Fitting a nanobody to a charged patch on a Uma2 family endonuclease

A surface crowded with charged side chains is already well served by water. To displace that water, a binder has to offer complementary charges and hydrogen bonds at the right distances, while covering what nonpolar surface it can reach. That is the problem posed by this patch of strands and loops on a Uma2 family endonuclease from Streptomycetaceae. All structures and effects on binding here are computed estimates, and none has been tested at the bench.

The target sequence, possibly one domain of the protein, is: MTERTVYEHLRKYAAELVPAEGVGYPEISHGQIVMMMSPVKRHELAARRLRRQLDDQVGRTNPGYIAETGPQVESVPLGIMRRPDLVVIPEASLEEEGENVDASEVLLVAEIVSRTNPENDYVGKMRDYPAMKIPHYLIIDPRTGTCHHHARPVGCGDQARYDKSRDYDFGEVITIGEWTVDSGEFLRYGASSS

The starting binder, a 118-residue nanobody, is: QVQLVESGGGLVQPGGSLRLSCVASGFTVRDFDMNWFRQAPGKEREFVAGVLGGTDKIYYADSVKGRFTVSRDDAKNTVYLQMNSLKPEDTGVYYCKRSSEYLVPSLWGQGTQVTVSS

Co-folded model of the target and the binder:
């Protein structure tokens, strides 16, 4: 099977899958289904606060663009479908029929690290998002109280990477081109395991 | 060798003022985002205020807005935190931080103690 044919089978399967209790909807990468855990309250709050901060700024600097939670992002040629916690896209992309936003339309994705699966955000998505040529990737990590901004995708396929990276502690202002994010609005996860 | 050295902490009554200094060596403070954090005993370190590199843009935590002022003296390679109308909840160790940049890791000072007590 070609990678495109494998992806098309997996996408059909994933669309029909009903996740078990406590498990979120699946993603697709490199011929595999990637299972996610359902987010906790502070994860959801961080996504909501990030959306609120970015949406107004994005609309001013890039007319017709929005920051939104929920949209799925795909690259059919690469066989990748991801469910970022936030995207910056043209609003018109959501007016079109279909389930997924094409990665070429995405200016920024953000991921809020879950308590239990950091490898997906720091390894899998650090591979996938630059391969999809998404200009900005923001990681918000409530486990450690840190944020990481990656930009300038370079290279192709398995050699793709972000060329620019900056790290922040919660409270600092993150600068993303003309946009700013006040990371003081994010809460750390509670000390449930020490 | 790069380092940050904070000074100016001390014991002060509620309503009083202190001025903290963060003297940098081995790099130019204007080129980096420079931030103040504080940590009370038994609590996590929290952001207080900062100035963005290459600009005069300054940001404050909500808890200190209107009471604290950040400034940067490029000639002395120093960042200041003027703290007015101090409250007991401002008590803690105050740290100066140089934020990371491409290929340049973040840097923390050793901290200076501020105690606000009647």
């Amino acid at each position: 099977m070609t990678e495109r044919t494998v992806y098309e089978h997996l996408r059909k399967y994933a669309a029909e899958l009903v996740p078990a209790e406590g498990v979120g909807y699946p993603e697709i990468s490199h011929g595999q289904i990637v299972m996610m855990m359902s987010p906790v309250k502070r994860h959801e709050l961080a996504a909501r606060r990030l959306r609120r901060q970015l949406d107004d700024q994005v609309g001013r600097t890039n007319p017709g663009y929005i920051a939104e939670t929920g949209p799925q992002v795909e690259s059919v040629p690469l066989g990748i479908m991801r469910r970022p916690d936030l995207v910056v896209i043209p609003e018109a992309s959501l007016e079109e029929e279909g389930e997924n936003v094409d990665a070429s339309e995405v200016l920024l994705v953000a991921e809020i690290v879950s308590r239990t699966n950091p490898e997906n955000d720091y390894v899998g998505k650090m591979r996938d998002y630059p391969a999809m040529k998404i200009p900005h990737y923001l990681i918000i990590d409530p486990r450690t109280g840190t944020c990481h901004h990656h930009a300038r995708p370079v290279g192709c396929g398995d050699q793709a990477r972000y060329d620019k990276s900056r790290d922040y502690d919660f409270g600092e202002v993150i600068t993303i081109g003309e946009w700013t994010v006040d990371s003081g609005e994010f809460l750390r996860y509670g000390a449930s395991s020490s | 060798q790069v380092q940050l050295v904070e000074s100016g902490g001390g014991l002060v009554q509620p309503g009083g003022s202190l001025r903290l200094s963060c003297v940098a060596s081995g790099f130019t403070v204007r080129d980096f985002d420079m931030n103040w954090f504080r940590q009370a005993p038994g609590k996590e370190r929290e952001f207080v205020a900062g100035v963005l590199g290459g600009t005069d843009k300054i940001y404050y935590a909500d808890s200190v807005k209107g009471r604290f002022t950040v400034s940067r003296d490029d000639a002395k390679n120093t960042v200041y935190l003027q703290m007015n109308s101090l409250k007991p909840e401002d008590t803690g160790v105050y740290y100066c931080k140089r934020s990371s940049e491409y290929l340049v890791p973040s840097l923390w000072g050793q901290g200076t103690q501020v105690t606000v007590s009647s």

Residues are numbered sequentially along each chain, without an antibody numbering scheme. At the start, the binder's Asn35, Lys97 and Ser99 converge on target Glu172, while its Asp33 and Glu101 pair with target Arg166. Each variant is built from and compared with the working design, the best one so far.

Q: Is binding to the target diminished in the E101D variant?

A: Yes, it is predicted to be diminished. Glu101, in the binder's CDR3 loop, lies against target Arg166 and forms a salt bridge with it. Aspartate keeps the charge but is one carbon shorter, so it may fit the arginine less well. The variant has no reliable modeled pose in which to check this, and Glu101 stays.

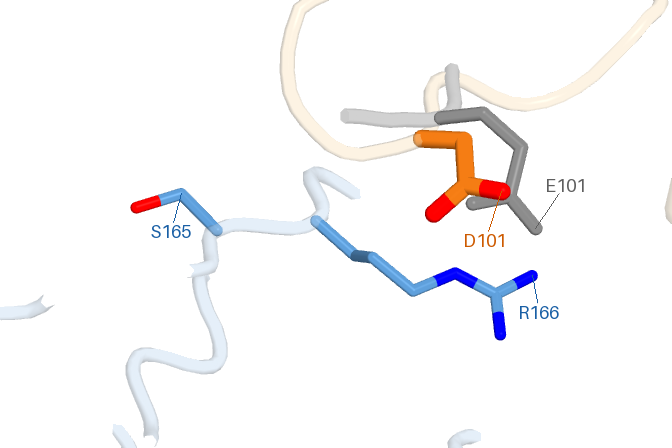
E101D beside target Ser165 and Arg166, with the old side chain in gray, the new one in orange and target residues in blue. These views use one predicted model apiece and draw its polar contacts as dashes; only those that persist from model to model count as bonds in the text.

Q: How does D33W+Y59L+S100R alter the interaction with the target?

A: The predicted interaction is weakened. The original binder residues, one from each CDR, all make contacts: Asp33 pairs with target Arg166, Tyr59 rests on Val173, and Ser100 hydrogen-bonds to the backbone of Asp167. Removing an acid and adding a base near Arg166 could be unfavorable, but no trustworthy pose emerges and the blame cannot be divided. All three mutations are dropped.

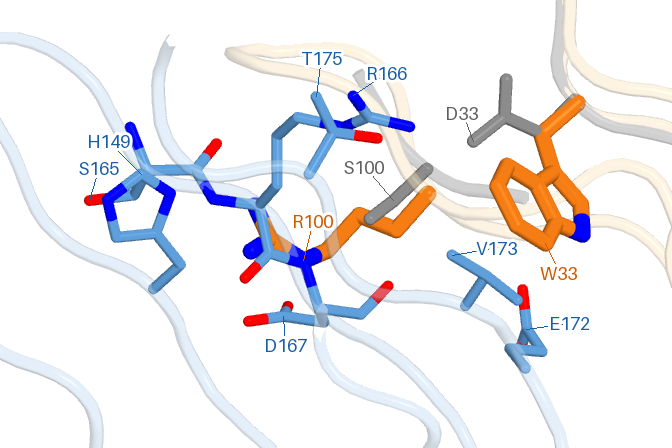
S100R and D33W laid onto the earlier design's pose, near target Arg166, Asp167, Glu172 and Val173.

Q: Is it true that Y102D would leave binding unaffected?

A: No, predicted binding rises. Tyr102 in CDR3 leans on target Lys164. Aspartate keeps that contact and gains a backbone-to-backbone hydrogen bond with target Ser165. A smaller, negative residue beside the lysine plausibly helps the loop settle against the strand. Y102D enters the working design.

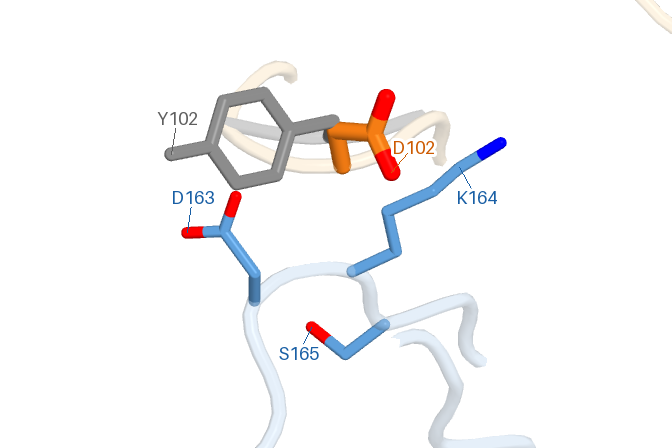
Y102D with target Asp163, Lys164 and Ser165.

Q: Does S100Y reduce the binder's affinity for the target?

A: Yes, it reduces the predicted affinity. Tyrosine spreads across target Ser165, Arg166 and Asp167, and binder Asp102 picks up a salt bridge with target Lys164. However, the serine's hydrogen bond to the Asp167 backbone is gone, and the added contact apparently does not compensate. Ser100 stays.

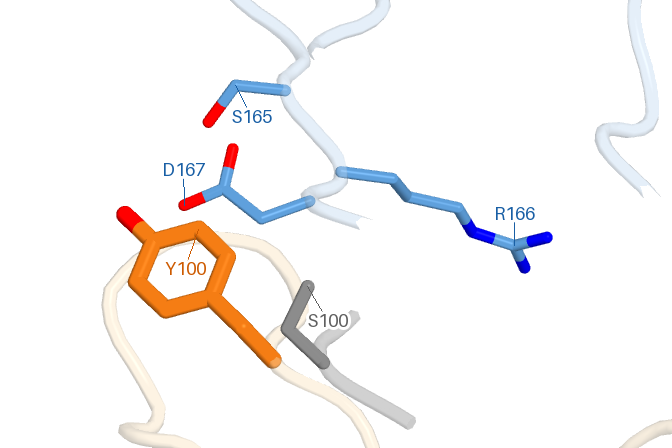
S100Y with target Ser165, Arg166 and Asp167.

Q: Is binding preserved in the S99I variant?

A: It is predicted to be preserved and improved. This CDR3 position gives up a hydrogen bond to target Glu172 and instead nestles against target Tyr168. Glu172 has other partners in binder Asn35 and Lys97, so covering an aromatic side chain with hydrocarbon is probably the better use of the position. S99I is carried forward.

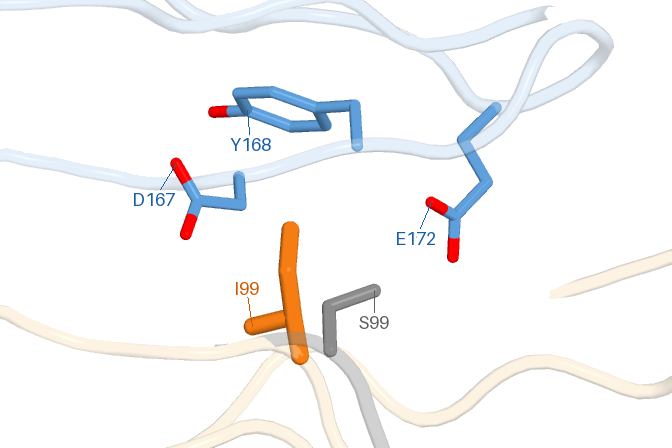
S99I with target Asp167, Tyr168 and Glu172.

Q: Would G53E+T55S+E101D help or hurt the interaction?

A: Neither, really, according to the prediction. In CDR2, Glu53 makes a salt bridge with target Arg166 where glycine had no lasting contact, while position 55 has none before or after. Binder Asp101 still pairs with Arg166 but loses the close packing of glutamate. A gain and a loss may be canceling, and the working design is unchanged.

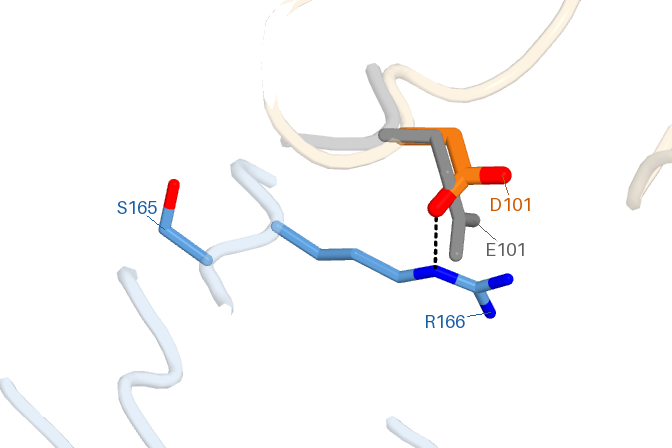
E101D, one of this variant's three mutations, with target Ser165 and Arg166.

Q: Is binding diminished in the D33N variant?

A: Yes, and the predicted loss is large. In the working design, Asp33 in CDR1 now only grazes target Arg166 and Val173. Asparagine brushes Tyr168 and Val173, and binder Leu52 comes to rest on target Thr175. Such light contacts do not explain the loss, though the negative charge may matter near Arg166 even without a steady salt bridge. Asp33 is retained.

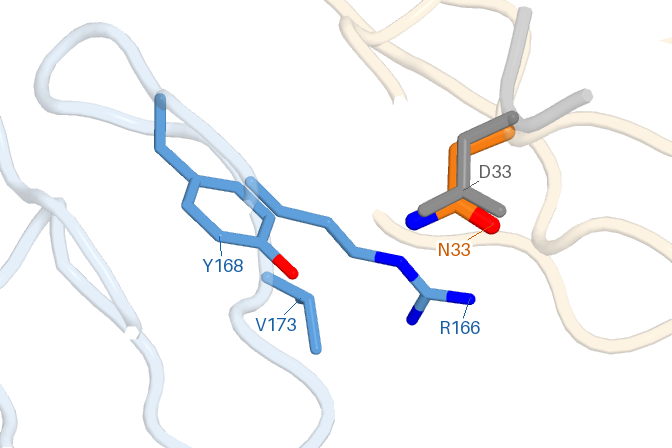
D33N with target Arg166, Tyr168 and Val173.

Q: How does D33N+E101D+L103G alter the interaction?

A: The predicted interaction is greatly diminished. Asn33 again makes only glancing contacts, Asp101 keeps both packing and charge pairing with target Arg166, and CDR3 position 103 has no stable contact as leucine or glycine. Elsewhere, binder Leu52 meets target Val173, and binder Glu44 stops packing against target Arg188. D33N could account for the loss by itself, so this says little about the other two. None is kept.

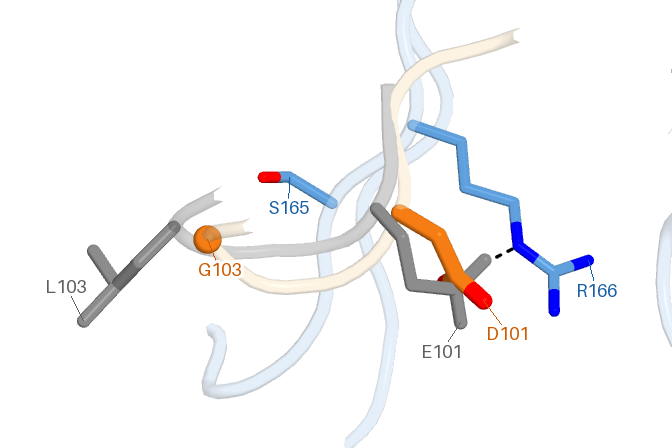
E101D and L103G with target Ser165 and Arg166.

Q: Is it true that N35H+S100Y+D102L would leave binding unaffected?

A: No, predicted binding drops sharply. The mutations replace three hydrogen-bonding binder residues: Asn35 in CDR1, which engages target Glu172, and Ser100 and Asp102, which hold the target backbone at Asp167 and Ser165. Disturbing so many polar anchors is a likely cause, but the pose is too uncertain to describe new contacts. The variant is set aside.

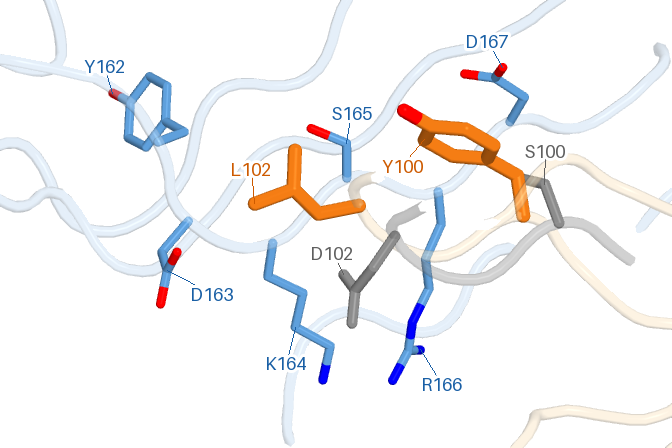
S100Y and D102L beside the target stretch from Tyr162 to Asp167.

Q: Does E101D reduce affinity now that the binder carries Ile99 and Asp102?

A: Yes, predicted affinity falls here too. Aspartate forms the salt bridge with target Arg166 but no longer packs against it. With the charge unchanged, glutamate's extra length seems to be what provides the better fit, and Glu101 remains.

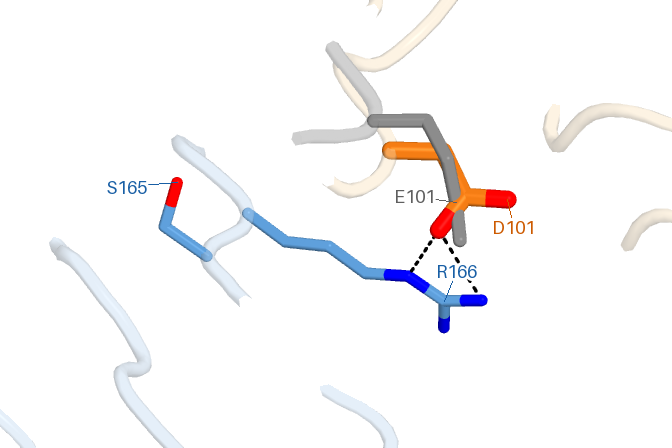
E101D with target Ser165 and Arg166.

Q: Is binding preserved in the I58T variant?

A: Yes, predicted binding is essentially preserved. Neither isoleucine nor threonine at this CDR2 position touches the target consistently, which probably explains the tolerance. Binder Glu44 loses its packing against target Arg188 at no evident cost. The working design keeps Ile58.

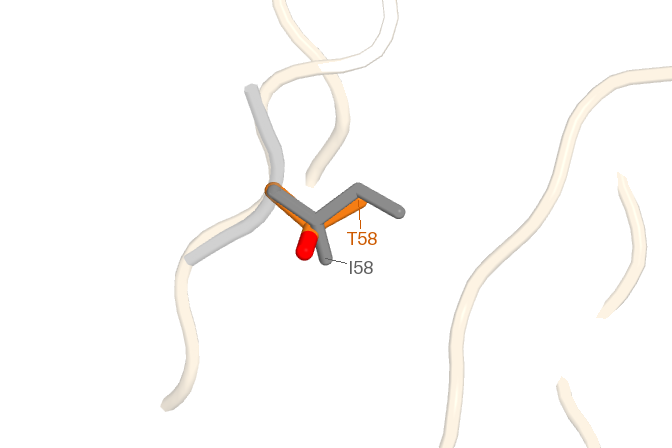
I58T, with no target residue close enough to be drawn.

Q: Would S100W help or hurt the interaction?

A: It is predicted to hurt considerably. Like serine, tryptophan hydrogen-bonds to the backbone of target Asp167, doing so through its own backbone, and it also presses against that residue. A large, mostly nonpolar ring may be a poor neighbor for the acid, but the contacts alone do not account for the drop. It is not adopted.

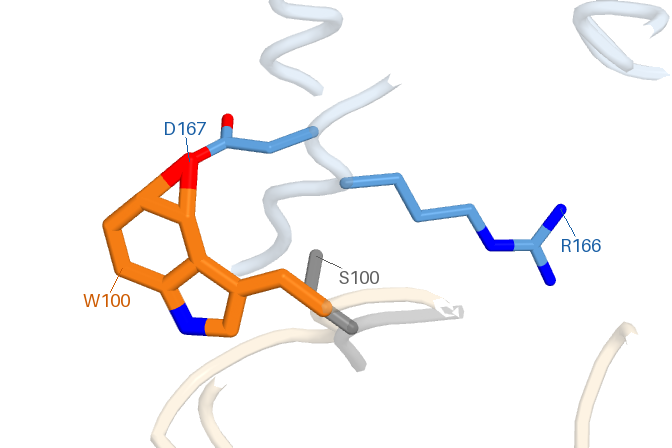
S100W with target Arg166 and Asp167.

Q: Is binding diminished in the S100T variant?

A: Yes, the computed binding is much diminished. Threonine adds only a methyl group to serine, yet it behaves like tryptophan, packing against target Asp167 and bonding backbone to backbone. Bulk alone therefore cannot explain this position, and the contacts leave the cause unclear. Ser100 stays.

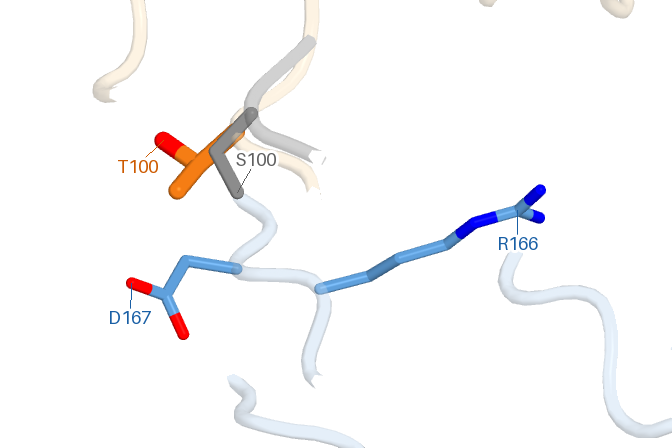
S100T with target Arg166 and Asp167.

Q: How does Y59I alter the interaction?

A: The predicted interaction is much weaker. Tyr59 in CDR2 covers target Val173, and the isoleucine variant yields no dependable pose. Leucine here was also part of an unfavorable variant, so the reach or flat face of the ring may matter more than hydrophobicity alone. Tyr59 is retained.

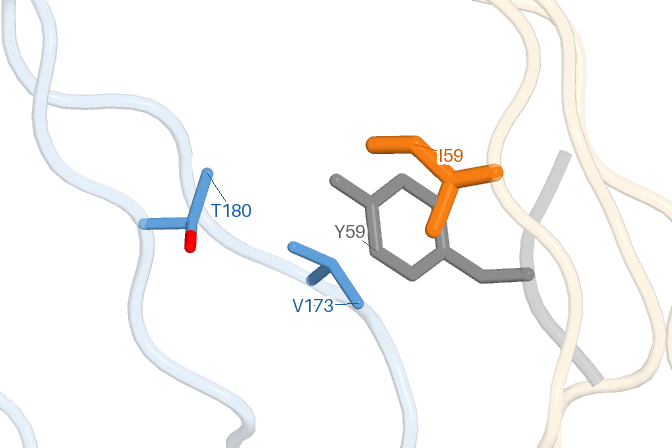
Y59I with target Val173 and Thr180.

Q: Is it true that G53E+T55S+S100H would leave binding unaffected?

A: No, predicted binding rises. Binder Glu53 again pairs with target Arg166, Ser55 has no regular contact, and binder Glu44 loses its packing against target Arg188. His100 lies across target Ser165, Arg166 and Asp167 as tyrosine did, but it keeps the hydrogen bond to the Asp167 backbone and adds one to the side chain. Its polar ring may suit the acid, although neither His100 nor Glu53 is tried alone, so the credit belongs to the set. All three enter the working design.

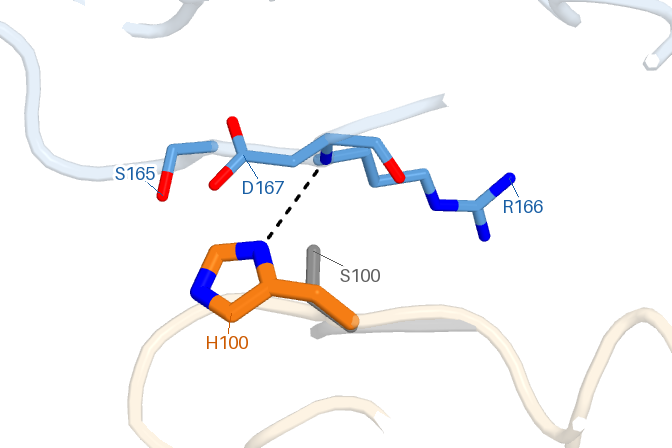
S100H, one of this variant's three mutations, with target Ser165, Arg166 and Asp167.

Q: Does D102H reduce the binder's affinity?

A: Yes, it greatly reduces the predicted affinity. In the working design, Asp102 packs and forms a salt bridge with target Lys164, and makes two hydrogen bonds to the Ser165 backbone. Histidine keeps only the backbone-to-backbone bond and shifts toward target Asp163, while binder Glu44 regains its packing on target Arg188. Together with the earlier tyrosine, this suggests that a small acid fits here better than a ring. Asp102 stays.

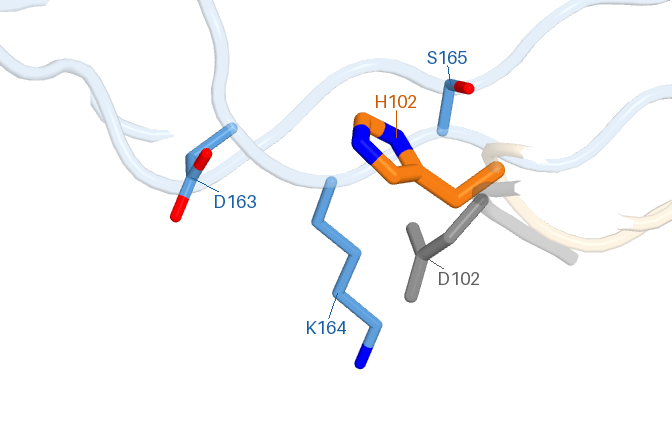
D102H with target Asp163, Lys164 and Ser165.

Q: Is binding preserved in the N35M variant?

A: No, predicted binding is much reduced. Binder Asn35 sits against target Glu172 and hydrogen-bonds to it, a bond methionine's side chain cannot supply. The nanobody adopts a different pose, with Met35 against target Lys133, suggesting that the asparagine helps fix its orientation. The mutation is dropped.

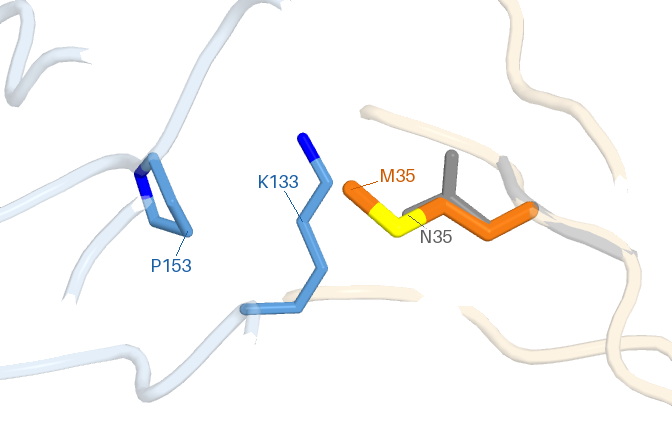
N35M near target Lys133 and Pro153, with the old binder laid onto the new pose.

The best design overall carries G53E+T55S+S99I+S100H+Y102D. It is predicted to bind far better than the starting nanobody, with moderate confidence in the modeled interface.

Its sequence is: QVQLVESGGGLVQPGGSLRLSCVASGFTVRDFDMNWFRQAPGKEREFVAGVLEGSDKIYYADSVKGRFTVSRDDAKNTVYLQMNSLKPEDTGVYYCKRIHEDLVPSLWGQGTQVTVSS

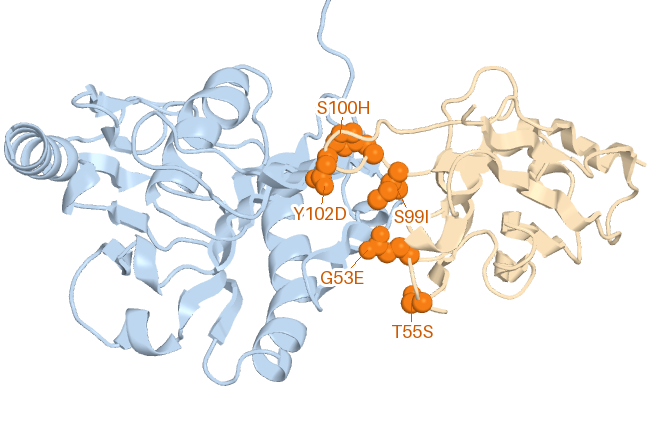
The final complex, with the target in pale blue, the binder in pale orange and the side chains that differ from the start as orange spheres.

For this target, the predictions favor acids facing its basic residues: a small aspartate at binder position 102 for Lys164, and the longer glutamate at 101 for Arg166. Asp33 is worth keeping despite its light contacts. Glu53, also facing Arg166, and His100, bonding to Asp167, are favored as part of a combination.

The target's Asp169 and Glu172 are met by binder Lys97, with Asn35 hydrogen-bonding to Glu172 and the framework's Phe37 and Phe47 packing alongside, though of these only Asn35 is varied. The favored nonpolar contacts are binder Ile99 on target Tyr168 and binder Tyr59 on target Val173.

The predictions argue against neutralizing Asp33, shortening Glu101, putting a ring at 102, or replacing Asn35 or Tyr59 with an aliphatic side chain. Position 100 is especially selective: tyrosine, tryptophan and even threonine all lower predicted binding, so neither added contact nor resemblance to serine is a safe guide there.